# Mutating a minibinder against a DNA-binding helix-turn-helix protein

Target sequence: MQNIVEFIKEEMSNRGMTYDLLAEKAGTTRQNLWTKLNKNTRPNFETVRKILAALDYDLVVEKKKGAADPGEKEIADFFASTDEEQVSYECVQALFSTMGYSLELKTHKNEENVKQGIDNY

Starting binder: HLSKEEKKKLQKKKLKEAYKEVMKKYGDKMSDEEKKNVKEFVDIVDEEIEQGVDLEFMIDPFERVKKVYQ

This is the structural model for those sequences.
Amino acid sequence: MQNIVEFIKEEMSNRGMTYDLLAEKAGTTRQNLWTKLNKNTRPNFETVRKILAALDYDLVVEKKKGAADPGEKEIADFFASTDEEQVSYECVQALFSTMGYSLELKTHKNEENVKQGIDNY
Amino acid sequence: HLSKEEKKKLQKKKLKEAYKEVMKKYGDKMSDEEKKNVKEFVDIVDEEIEQGVDLEFMIDPFERVKKVYQ
Repeated sequence: MQNIVEFIKEEMSNRGMTYDLLAEKAGTTRQNLWTKLNKNTRPNFETVRKILAALDYDLVVEKKKGAADPGEKEIADFFASTDEEQVSYECVQALFSTMGYSLELKTHKNEENVKQGIDNY
Repeated sequence: HLSKEEKKKLQKKKLKEAYKEVMKKYGDKMSDEEKKNVKEFVDIVDEEIEQGVDLEFMIDPFERVKKVYQ
């Protein structure tokens, strides 16, 4: 599983996105974003989710082979009970892995953006 | 209410007990990769508890492992 911070930095580079722009889209300051990506080995889940959303990625829980399907309500109940500001992304990812699930990045808007981007570029 | 240090100690104890139970009851059904995932989760949570993060809610979700490896 690739490091999520490295993925985010690669996406910023691929898009020519600055820390200032990404921070604005993620609802934070440039300094806070820079610190989270450069001084923190395990950014919290909320921070990662907000940054990924600003990059048009959704986090989706997917069932691995043989795992029970948790359903949308059960996933929502888990996150409602989770302090996303304290738990790291890596910790949540590891937890789901023990249960036979993975946190996958799905670019729902990327599929739509590619189609609309062809029209809008 | 438990003090900050008492919460940390209790959470580490619960984590250790949950890990032992999972490995005892379900370890024979796990692949090497699955065992590594469980150990990695335990190590990450233990480290974050040591740093003062309150992760009791993460220890309780370990009960979902029972559903996967029944």

All structures and binding effects described here are computed predictions, not measurements.

## Trial 1: Val65→Tyr

Binder Val65, in helix 3, rests against target Thr98. With tyrosine, predicted binding is essentially unchanged, and valine stays. The ring also meets Thr98, while binder Pro61 loses target Leu95, so the extra bulk seems to add little.

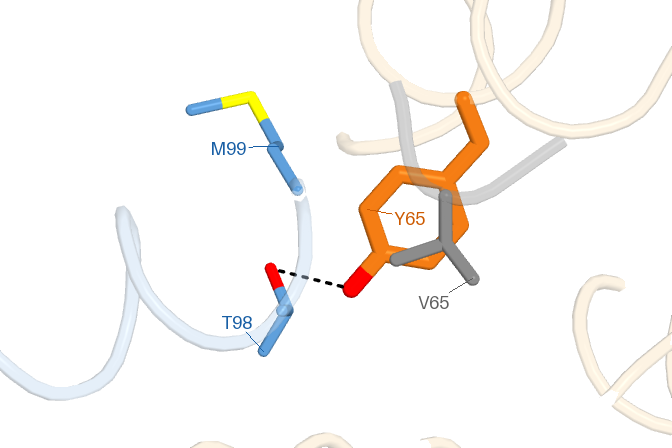
Val65→Tyr near target Thr98 and Met99, with the old side chain gray, the new one orange and target residues blue. Each close-up shows one of several predicted models, with close polar atoms joined by dashes; a bond that most other predictions lack is treated as absent in the text.

## Trial 2: Arg64→Ala

Binder Arg64, also in helix 3, lies against target Met99. The alanine variant is predicted to bind more weakly and is dropped. It has no reliable modelled pose, so its contacts are unknown; arginine's reach or charge may be what is missed.

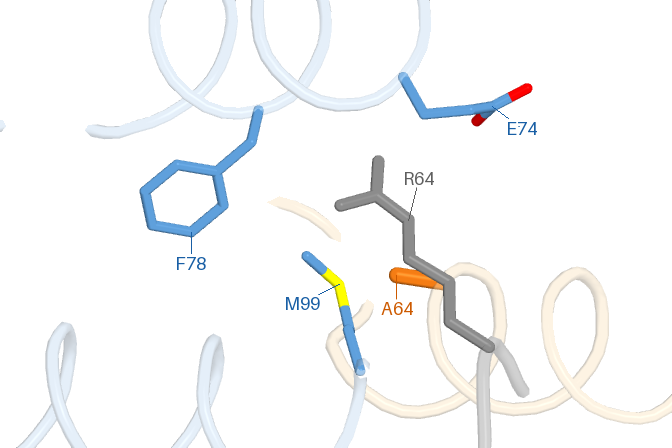
Arg64→Ala with target Glu74, Phe78 and Met99.

## Trial 3: Glu40→Asn

In helix 2, binder Glu40 sits close to another negative charge, target Glu90. The mutation is a predicted gain and is carried forward. Asn40 only grazes target Ala94, so the benefit probably comes from removing charge repulsion.

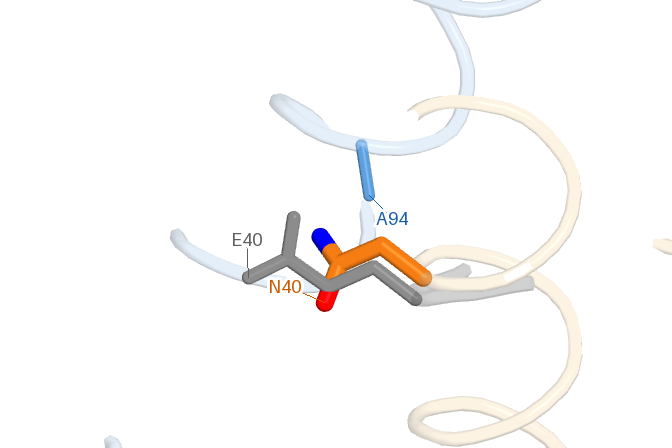
Glu40→Asn beside target Ala94.

## Trial 4: Glu48→Ile

Binder Glu48, in helix 2, hydrogen-bonds to target Ser88. Isoleucine brings a large predicted loss and is discarded. The variant cannot be placed on the target with confidence, but a branched hydrocarbon plausibly makes a poor substitute for a carboxylate at this polar spot.

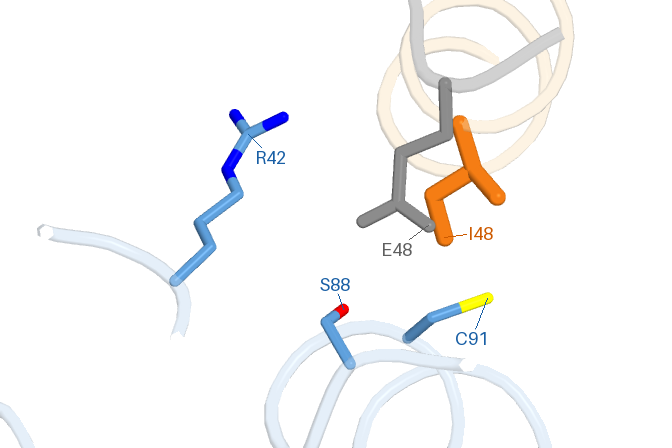
Glu48→Ile, laid onto the earlier design's pose, with target Arg42, Ser88 and Cys91.

## Trial 5: Val53→Tyr

Binder Val53 lies in a loop and touches target Gln86. Tyrosine makes little difference to predicted binding and is not adopted. It meets the same glutamine, apparently finding no further use for its ring.

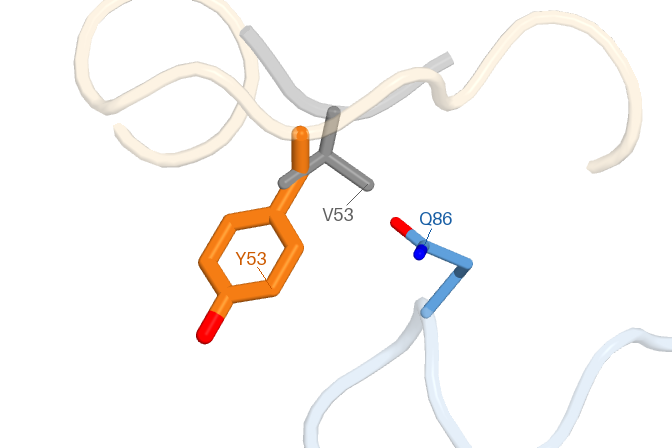
Val53→Tyr beside target Gln86.

## Trial 6: Pro61→Ala

Binder Pro61 contacts target Leu95 from within helix 3. Alanine is predicted to improve binding and joins Asn40 in the best design so far.

Ala61 keeps the Leu95 contact. Elsewhere, binder Glu33 gains a salt bridge to target Lys64, binder Phe57 reaches target Glu85, and binder Met58 trades target Phe78 for Val92. Proline lacks the backbone NH needed for helical hydrogen bonding, so alanine may let the helix settle better against the target.

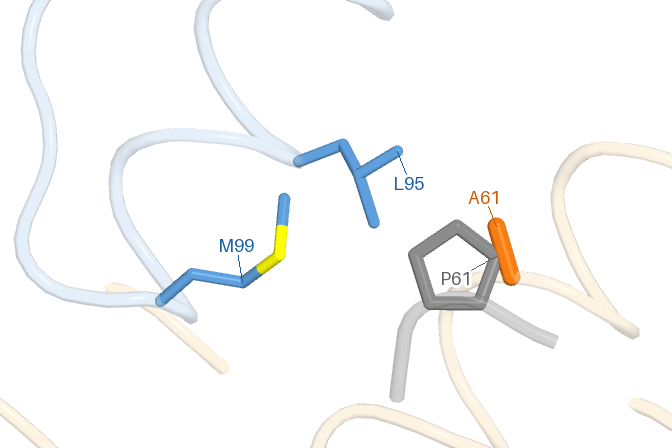
Pro61→Ala with target Leu95 and Met99.

## Trial 7: Glu48→Tyr

This trial returns to binder Glu48, the hydrogen-bond partner of target Ser88. The variant is predicted to bind much more weakly, so glutamate remains.

Tyr48 touches target Arg42, Ser88 and Cys91 and hydrogen-bonds to Ser88 and Glu90, while binder Phe57 gains target Phe78. However, binder Val53, Leu55 and Val65 lose target Gln86, Val87 and Thr98, respectively. A hydrogen bond to Ser88 seems insufficient: tyrosine and isoleucine both remove the negative charge, which may suit nearby Arg42.

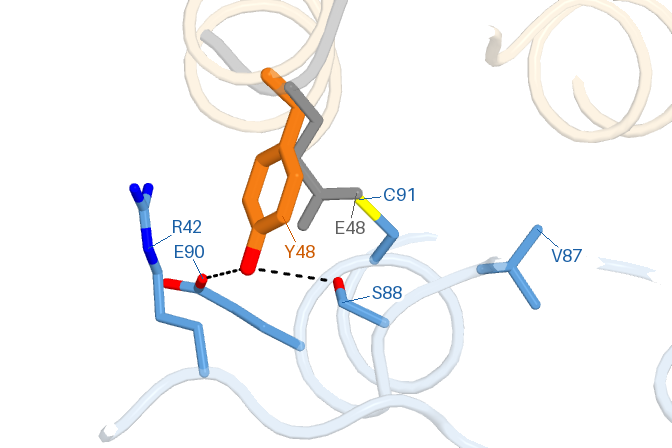
Glu48→Tyr among target Arg42, Val87, Ser88, Glu90 and Cys91.

## Trial 8: Glu33→Trp

Binder Glu33, in helix 2, now forms a salt bridge with target Lys64. Tryptophan is predicted to impair binding and is set aside. It only brushes the lysine, and binder Val53, Leu55 and Phe57 lose target Gln86, Val87 and Glu85. The lost charge pairing and these distant shifts could both contribute.

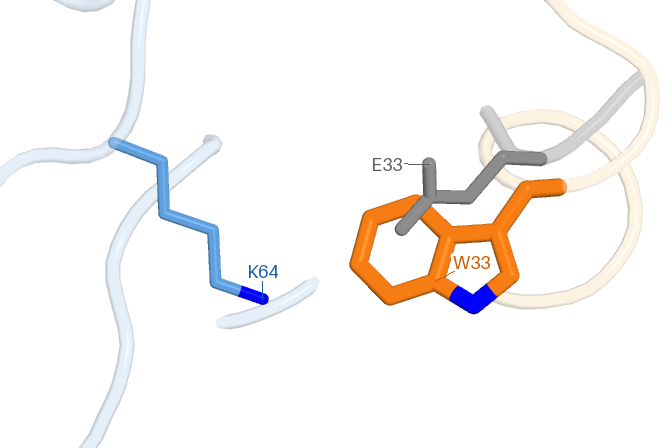
Glu33→Trp beside target Lys64.

## Trial 9: Lys66→Met

Binder Lys66, in helix 3, has no lasting contact with the target. The methionine variant is predicted to bind more tightly and becomes the best design so far.

Met66 lies against target Thr98, whose methyl group may suit a flexible, nonpolar neighbor. Binder Glu48 also gains a salt bridge to target Arg42, and binder Phe57 reaches target Gln86. Meanwhile, the Glu33 salt bridge and the binder's Val53 and Leu55 contacts disappear. The benefit may therefore reflect a wider adjustment of the interface.

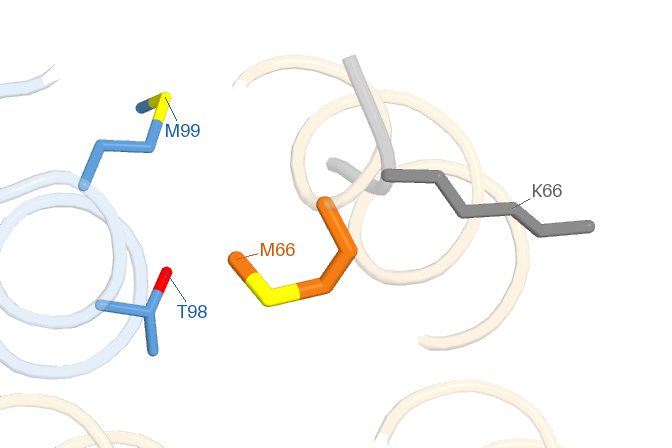
Lys66→Met near target Thr98 and Met99, with the old binder laid onto the new pose.

## Trial 10: Met30→Leu

Binder Met30 sits in a loop and makes no consistent target contact. Predicted binding holds level with leucine, which is not kept. Leu30 does not engage the target either. Binder Met66 loses target Thr98 at no evident cost, suggesting that this contact alone does not explain the previous trial.

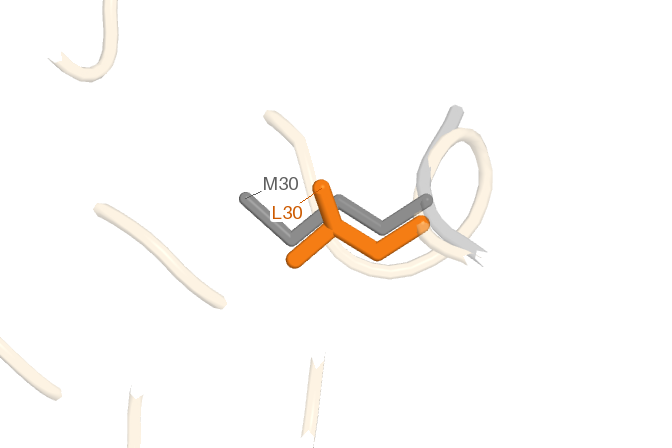
Met30→Leu, with no target residue close enough to be drawn.

## Trial 11: Arg64→Phe

In the best design so far, binder Arg64 forms a salt bridge with target Glu74. The result with phenylalanine is a large predicted loss, and arginine stays.

The ring lies against Glu74 but cannot complement its charge. Binder Met58 also loses target Phe78, and binder Val65 loses target Glu74 and Leu95. Together with the alanine result, this suggests that the position favors a long, flexible, positively charged side chain.

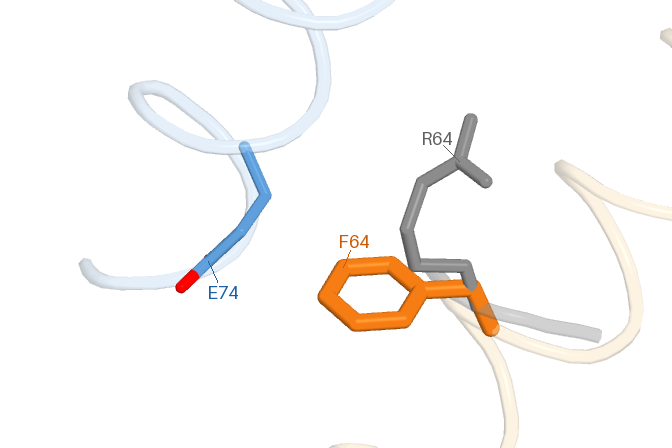
Arg64→Phe beside target Glu74.

## Trial 12: Val68→Phe

Binder Val68, near the end of helix 3, nestles among target Ala68, Pro70 and Met99. Phenylalanine is predicted to impair binding severely and is rejected. The ring contacts target Glu74 instead, while binder Phe57 loses target Gln86 and binder Val65 loses target Leu95. It is probably too large for the nonpolar niche that valine occupies.

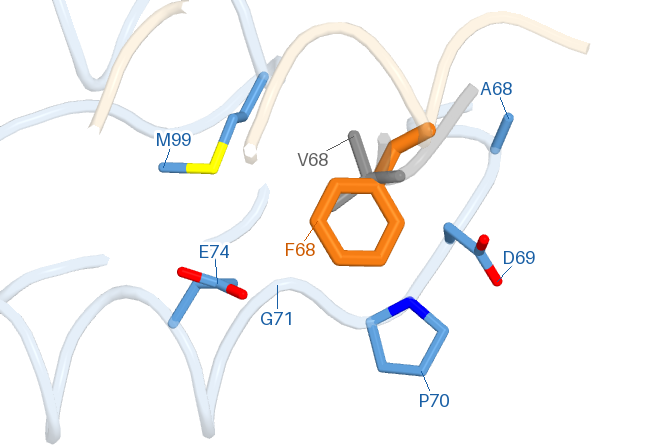
Val68→Phe with target Ala68, Asp69, Pro70, Gly71, Glu74 and Met99.

## Trial 13: Phe57→Tyr

From helix 3, binder Phe57 contacts target Thr82, Gln86 and Val87. Adding a hydroxyl gives a predicted loss, so phenylalanine is retained. Tyr57 keeps only a glancing contact with Thr82, perhaps because the hydroxyl is hard to accommodate and displaces the ring.

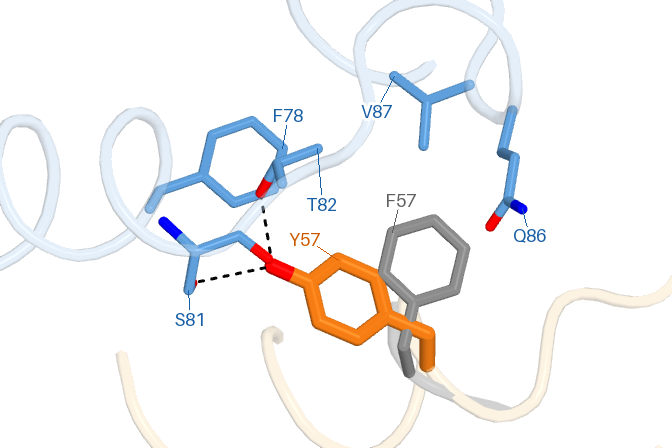
Phe57→Tyr with target Phe78, Ser81, Thr82, Gln86 and Val87.

## Trial 14: Glu17→Asp

Binder Glu17, in helix 1, has no regular partner on the target. Shortening it leaves predicted binding about the same, and the mutation is not carried forward. Asp17 keeps the charge and likewise makes no stable contact. Binder Phe57 loses target Thr82, a shift with no obvious local explanation.

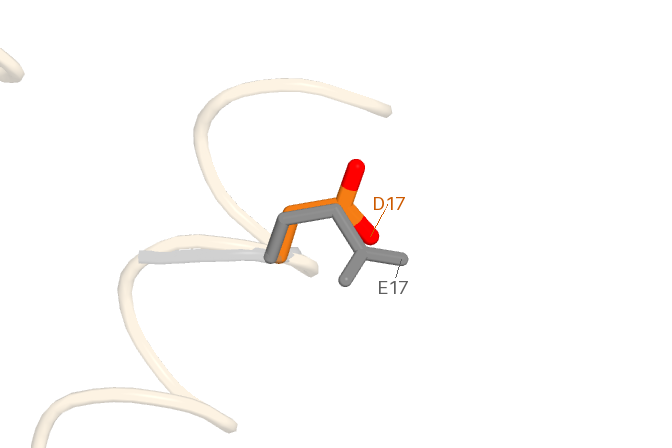
Glu17→Asp, with no target residue near enough to appear.

## Trial 15: Glu34→Gln

Binder Glu34, in helix 2, just skims target Gly66. Glutamine has no appreciable effect on predicted binding, so glutamate stays. The amide hydrogen-bonds to the Gly66 backbone, but binder Arg64 loses its salt bridge with target Glu74. The two changes may offset each other.

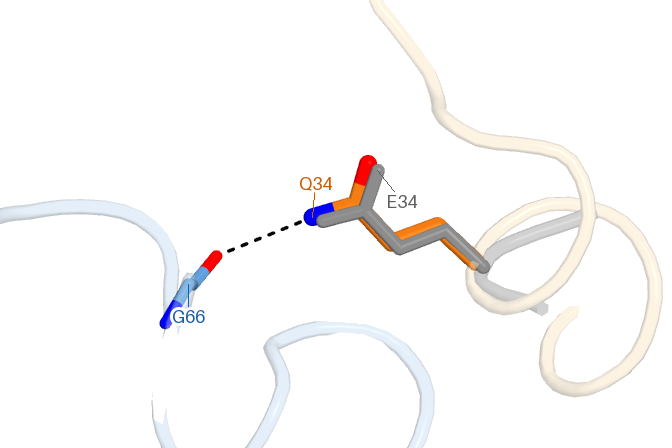
Glu34→Gln beside target Gly66.

## Trial 16: Phe41→Tyr

Binder Phe41, in helix 2, covers target Ala94, Leu95 and Thr98. The tyrosine variant is predicted to bind about equally well and is not adopted. Its ring keeps the same partners, so this site appears to have room for a hydroxyl without rewarding it.

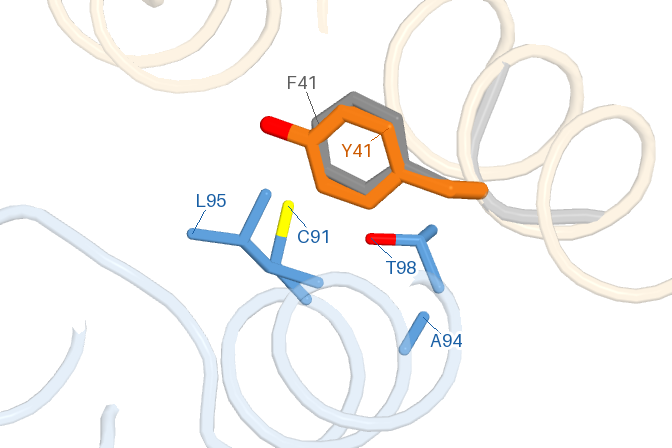
Phe41→Tyr with target Cys91, Ala94, Leu95 and Thr98.

## The resulting design

The best design overall carries Glu40→Asn/Pro61→Ala/Lys66→Met. It is predicted to bind much more tightly than the starting binder, and its interface is modelled with confidence.

Final binder: HLSKEEKKKLQKKKLKEAYKEVMKKYGDKMSDEEKKNVKNFVDIVDEEIEQGVDLEFMIDAFERVMKVYQ

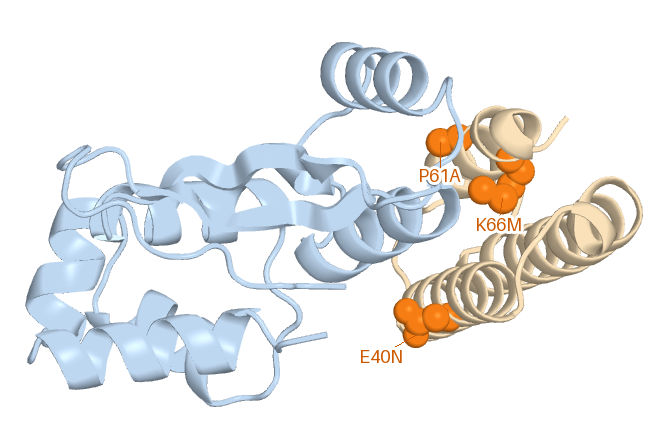
The whole final complex, with the target pale blue, the binder pale orange and the side chains that differ from the start as orange spheres.

## What this target wants from a binder

The predictions favor a largely nonpolar surface on binder helices 2 and 3, set against the target helix that includes Cys91, Leu95, Thr98 and Met99. Binder Phe41 covers Ala94, Leu95 and Thr98, and tyrosine serves about as well. Binder Met58 meets target Phe78, Val87, Cys91 and Leu95, with Val38, Ile44 and Val65 extending the surface. Binder Asn37 and Tyr69 hydrogen-bond to the target backbone at Ser97 and Thr98. Positions 37, 38, 44, 58 and 69 are untested, so their preferences remain open.

Fit appears to matter more than bulk. The predictions favor phenylalanine over tyrosine at binder position 57, compact valine at 68, helix-friendly alanine over proline at 61, and methionine over lysine at 66.

They also favor complementary charges around this surface: binder Glu47 (untested) and Glu48 facing target Arg42, binder Arg64 facing target Glu74, and a neutral residue at binder position 40, near target Glu90. The changes to avoid, on these predictions, are a negative charge at 40, a large ring at 68, and hydrophobic or aromatic replacements for Glu33, Glu48 or Arg64, even when they create new contacts.